# Tuning a minibinder against a response regulator

The target is a response regulator from Planctomycetota, possibly just one domain of it. All structures and binding effects here are computed, not measured, and may be mistaken.

Target: MNNILIVDDECQIREVIKFFLEKQGYRIFEASNGFKAIELCKLNEFDAVIADIYMPGMDGIKFIEELLKFSPKTKVIAISGGEQCHFFSSGLPLASAMHRGALYSLKKPINMEELLNIIKEIVVSES

Starting binder, 91 residues: MKRKTYILLLQYKNLKGYKDKEVVDFFKREFNSLGYPIKTMLVYYGDLPYHVLSVIATKEEAEKVLEKVIKKAIKELGLEFIDVRIKELKN

The site combines the target's helical C11, Q12, I13, E15, V16, F19, F20, M112 and E113 with its loop residues E10 and P109–N111. The binder meets it with four strands. Every substitution is in the binder, made on the running best.

## L9→A and L53→D

What follows from these substitutions in strands 1 and 3? Predicted affinity is lower, and the candidate has no reliable pose. L9 lay against target V16 and F19, while L53 only grazed target Q12. Lost hydrophobic bulk or the added charge could be responsible.

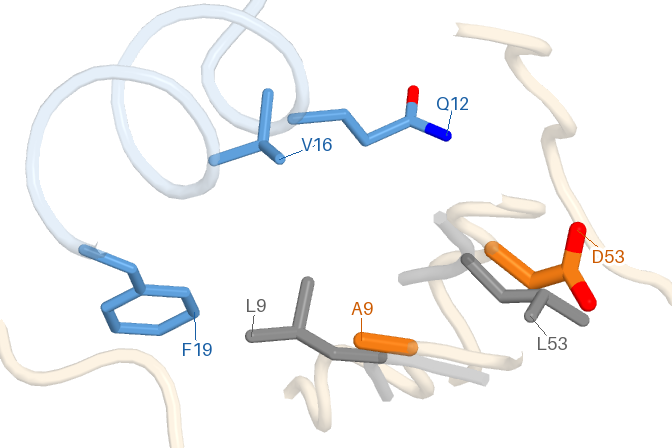
L9→A and L53→D near target Q12, V16 and F19, with old side chains gray, new ones orange and target residues blue. Each close-up shows one of several predicted models, with close polar atoms joined by dashes; the text goes by what most predictions agree on, which may be fewer bonds.

## Y44→M

How does methionine fare in strand 2? A weaker binder is expected. Y44 packed against target P109 and N111 and made backbone-to-backbone hydrogen bonds with target I110 and M112. M44's contacts are unknown because the docking is uncertain.

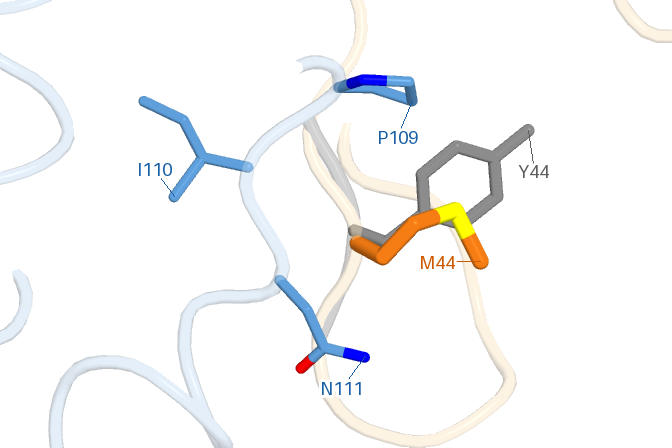
Y44→M near target P109, I110 and N111.

## Y45→F and K87→E

What about removing a strand 2 hydroxyl and reversing a strand 4 charge? Predicted affinity is lower, with no dependable pose. Y45 touched target F20, M112 and E113. K87 formed a salt bridge with target E15, which glutamate would plausibly repel.

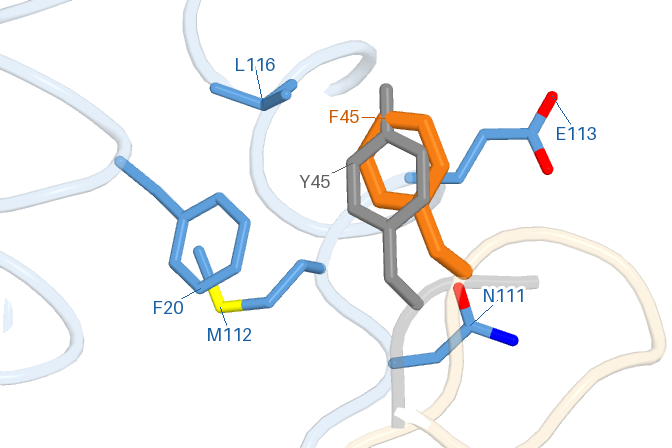
Y45→F near target F20, M112 and E113.

## L9→R and V43→P

How do arginine in strand 1 and proline in strand 2 perform? This candidate is expected to bind more weakly and cannot be placed confidently. Both original residues touched target V16, and V43 also met target I110 and M112. Charge may suit this hydrophobic patch poorly, and proline can disrupt strands.

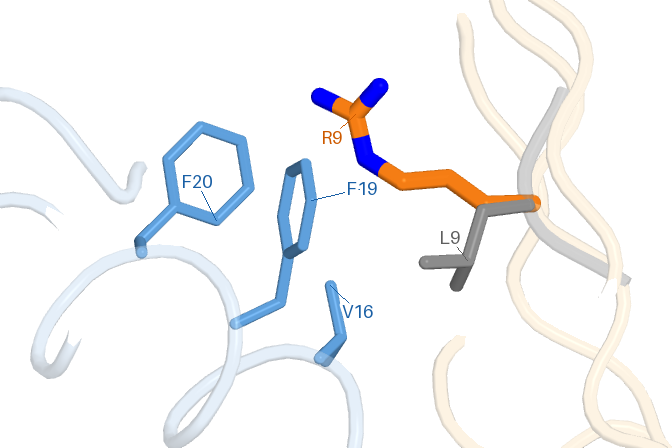
L9→R, overlaid on the earlier pose, near target V16, F19 and F20.

## Y44→N and V52→K

What do polar residues in strands 2 and 3 bring? Lower predicted affinity and an unsettled pose. Asparagine removes the ring beside target P109, while lysine puts charge where V52 packed against target Q12 and V16. Either could matter.

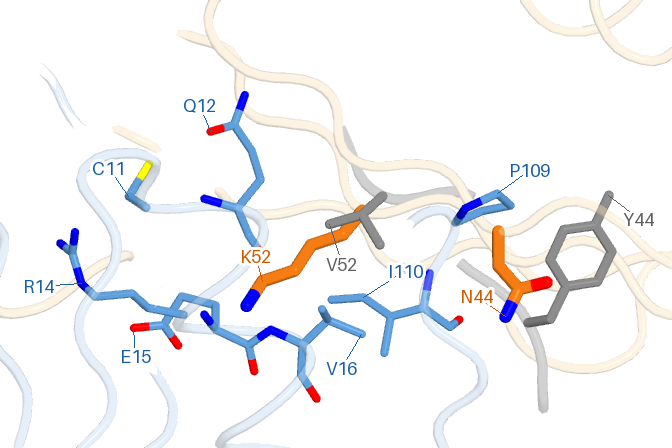
Y44→N and V52→K, overlaid on the earlier pose, near target Q12, V16 and P109.

## L9→M

How does methionine compare with leucine in strand 1? Predicted affinity is higher, making this the running best. Contact shifts from target V16 and F19 to target E15 and F19, while binder M41 leaves target Q12. A flexible, unbranched hydrophobic chain may fit this helix better.

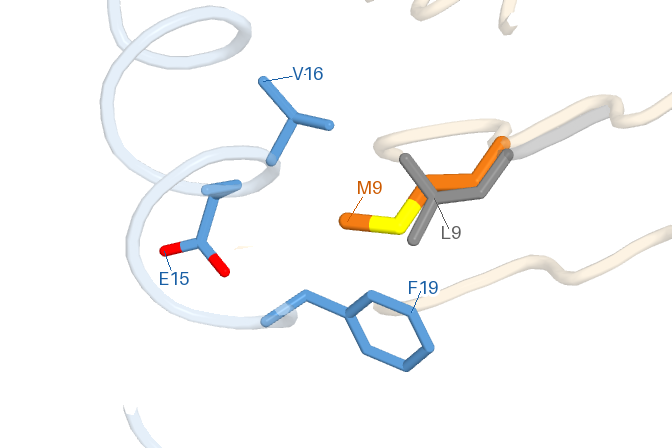
L9→M near target E15, V16 and F19.

## Y44→M and L89→V

What if M44 comes with a smaller loop residue? The candidate is expected to be a weaker binder. This time M44 keeps tyrosine's contacts, but V89 retains only target E15, losing target C11. Binder M9 and V43 also lose packing, despite new bonds to target Q12 elsewhere.

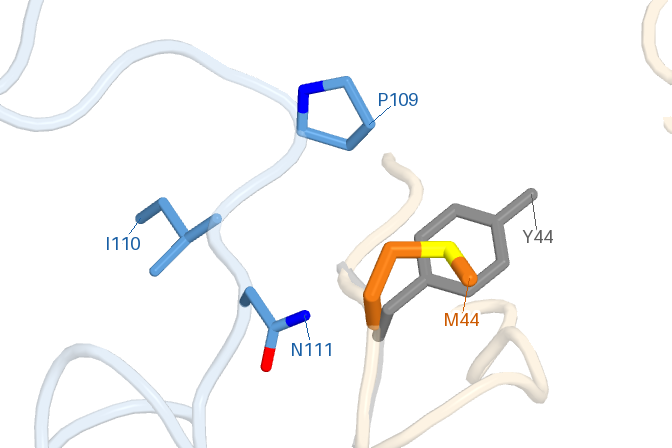
Y44→M near target P109, I110 and N111.

## Y45→L and Y50→I

What happens when tyrosines in strands 2 and 3 become aliphatic? A stronger binder is expected, and both substitutions carry forward. Both residues still touch target F20, which evidently needs no aromatic partner. L45 keeps target E113 but loses target M112, and binder M41 regains target Q12.

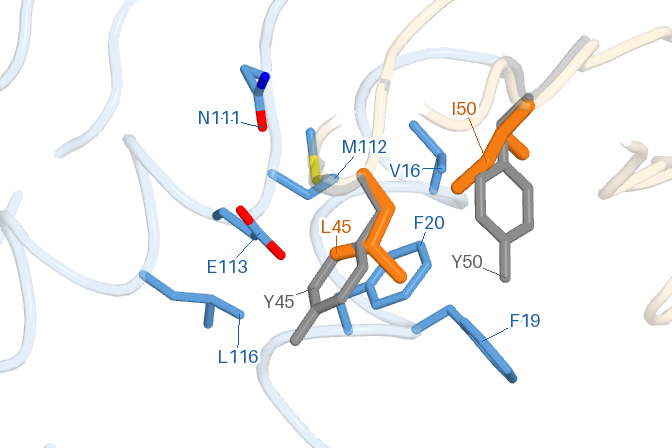
Y45→L and Y50→I near target F20, M112 and E113.

## M41→A and R85→V

What does shrinking residues in strands 2 and 4 do? Predicted affinity is higher, so this becomes the running best. A41 keeps target I13 but releases target Q12, and V85 lacks arginine's steady contact with target F19. These losses do not explain the gain, though binder K87 also stops approaching the like-charged target K18.

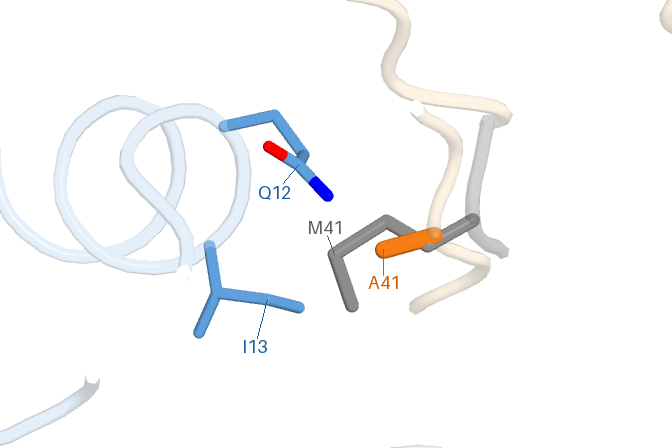
M41→A near target Q12 and I13.

## K39→D and V52→Y

How do an acid in strand 2 and a ring in strand 3 fare? Predicted affinity is much lower, and no convincing pose emerges. K39 only brushed target Q12. Tyrosine may overcrowd valine's space against target Q12 and V16, though aspartate could contribute.

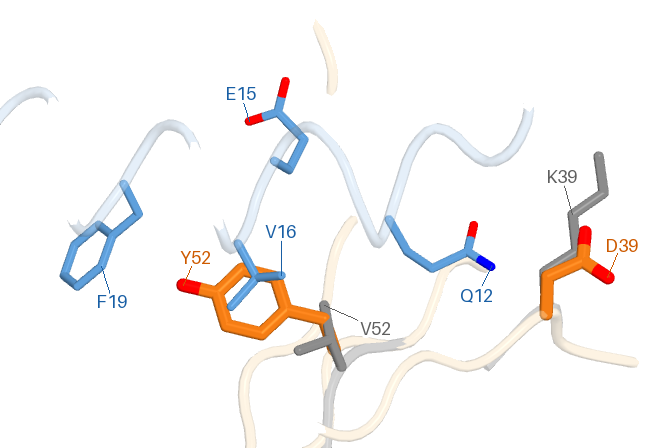
K39→D and V52→Y near target Q12, E15, V16 and F19.

## M9→Y and K87→H

What comes of rings in strands 1 and 4? A far weaker binder is expected. M9 was by now touching target E15, V16 and F19. Y9 keeps V16 and hydrogen-bonds to E15's backbone but loses F19. Shorter and mostly uncharged, H87 forfeits the salt bridge.

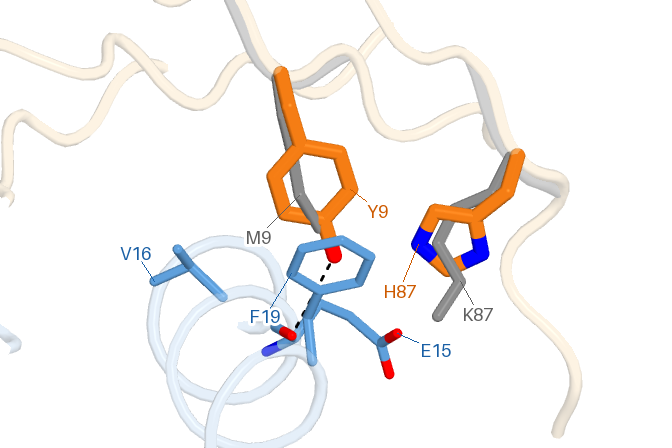
M9→Y and K87→H near target E15, V16 and F19.

## I7→L and K87→Q

What about leucine in strand 1 with glutamine in strand 4? Predicted affinity is far lower. L7 preserves packing on target Q12 and E15, but neutral Q87 only skims target F19. The missing salt bridge is the likelier cause, although binder M9 also loses target E15.

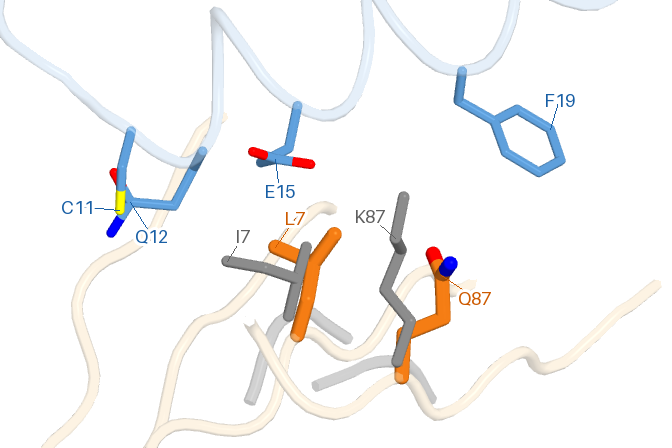
I7→L and K87→Q near target Q12, E15 and F19.

## I7→V and Y44→L

How do smaller hydrophobic residues in strands 1 and 2 compare? The candidate is expected to be a weaker binder. V7 still meets target Q12 and E15, and L44 keeps tyrosine's packing and backbone bonds. The contacts leave the decline unexplained.

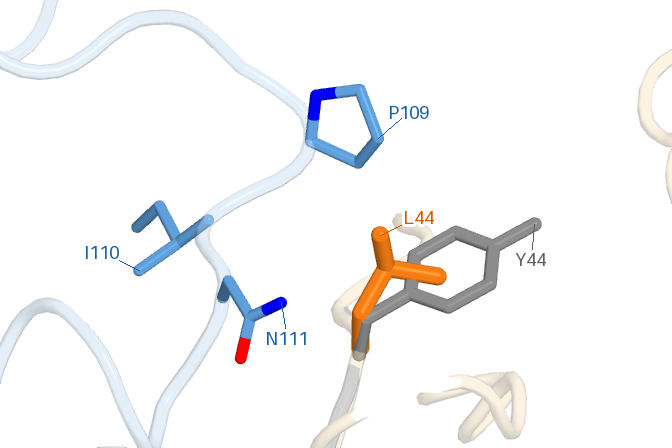
Y44→L near target P109, I110 and N111.

## Q11→L and K39→H

What results from these substitutions in strands 1 and 2? Predicted affinity is higher, and both join the running best. Binder position 11 has no lasting target contact either way. H39 turns a glancing contact with target Q12 into a backbone hydrogen bond, and binder S54 now packs and hydrogen-bonds there too. Better engagement of this polar residue may help.

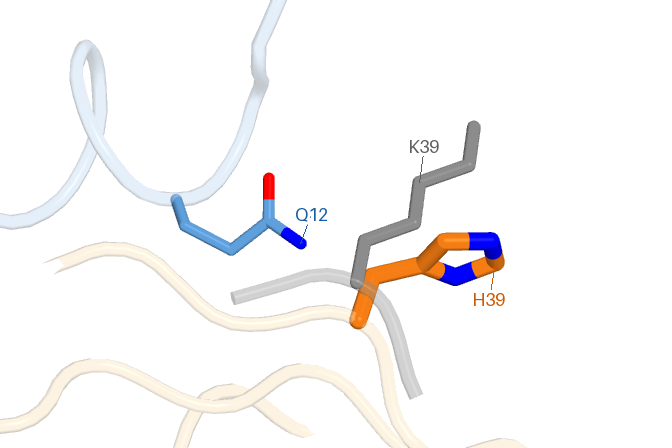
K39→H near target Q12.

## V52→A and K87→L

How do alanine in strand 3 and leucine in strand 4 perform? Expect a weaker binder. A52 still touches target Q12 and V16, but leucine cannot form the salt bridge to target E15, a plausible cost. Binder S54 also loses its packing on target Q12.

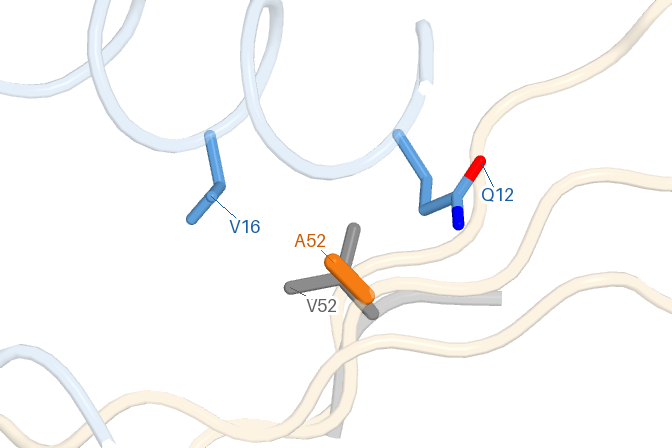
V52→A near target Q12 and V16.

## M9→P

What does proline do in strand 1? Predicted affinity is much lower. Methionine's packing on target E15, V16 and F19 disappears, and binder S54 and V85 lose contacts too. Short and lacking a backbone NH, proline probably sacrifices reach and distorts the strand.

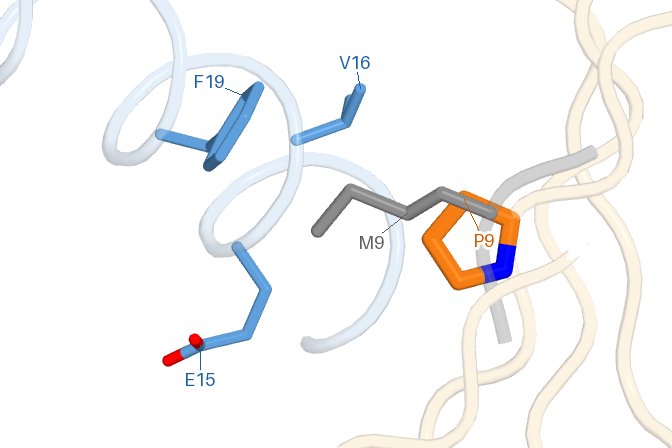
M9→P near target E15, V16 and F19.

## M9→V and A41→I

What about β-branched residues in strands 1 and 2? The candidate is expected to bind more weakly. V9 only grazes target V16, apparently too short to replace methionine. I41 touches target Q12 as well as I13, but binder S54 loses its hydrogen bond to target Q12.

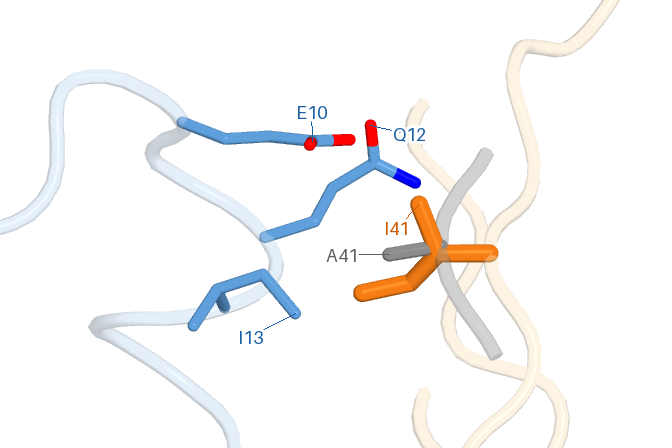
A41→I near target E10, Q12 and I13.

## What this target wants

The best design carries L9→M, Q11→L, K39→H, M41→A, Y45→L, Y50→I and R85→V. Its interface is confidently modelled, and its predicted affinity is far higher than the starting binder's.

Final binder: MKRKTYILMLLYKNLKGYKDKEVVDFFKREFNSLGYPIHTALVYLGDLPIHVLSVIATKEEAEKVLEKVIKKAIKELGLEFIDVVIKELKN

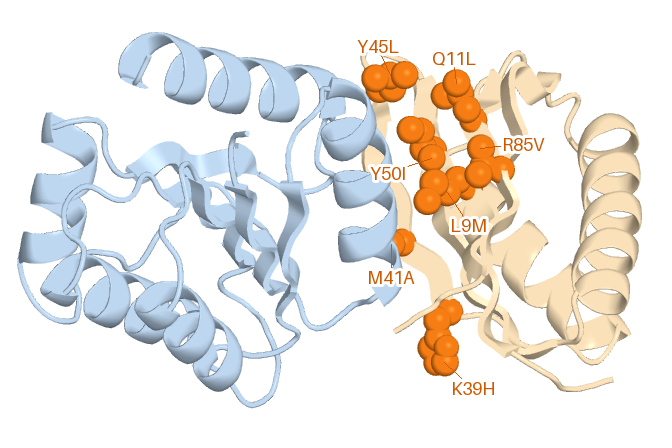
The final complex, with the target pale blue, the binder pale orange and side chains that differ from the start as orange spheres.

The predictions favor flexible methionine at binder position 9, spanning target E15, V16 and F19, and positively charged K87 opposite target E15. Every candidate replacing K87 is predicted weaker, though each carries a second substitution. They also favor keeping Y44, whose ring packs against the target's P109–N111 loop while its backbone bonds to target I110 and M112.

Around these, the favored design uses aliphatic side chains: binder L45 and I50 on target F20, V43 and V52 on target V16, small A41 on target I13, V85 on target F19, and I7 and L89 on target E15. Binder H39 and S54 supply hydrogen bonds to target Q12.

The predictions argue against proline at binder position 9 and, less certainly because the substitutions were paired, against proline at 43, short, charged or aromatic residues at 9, and charge or bulk at 52.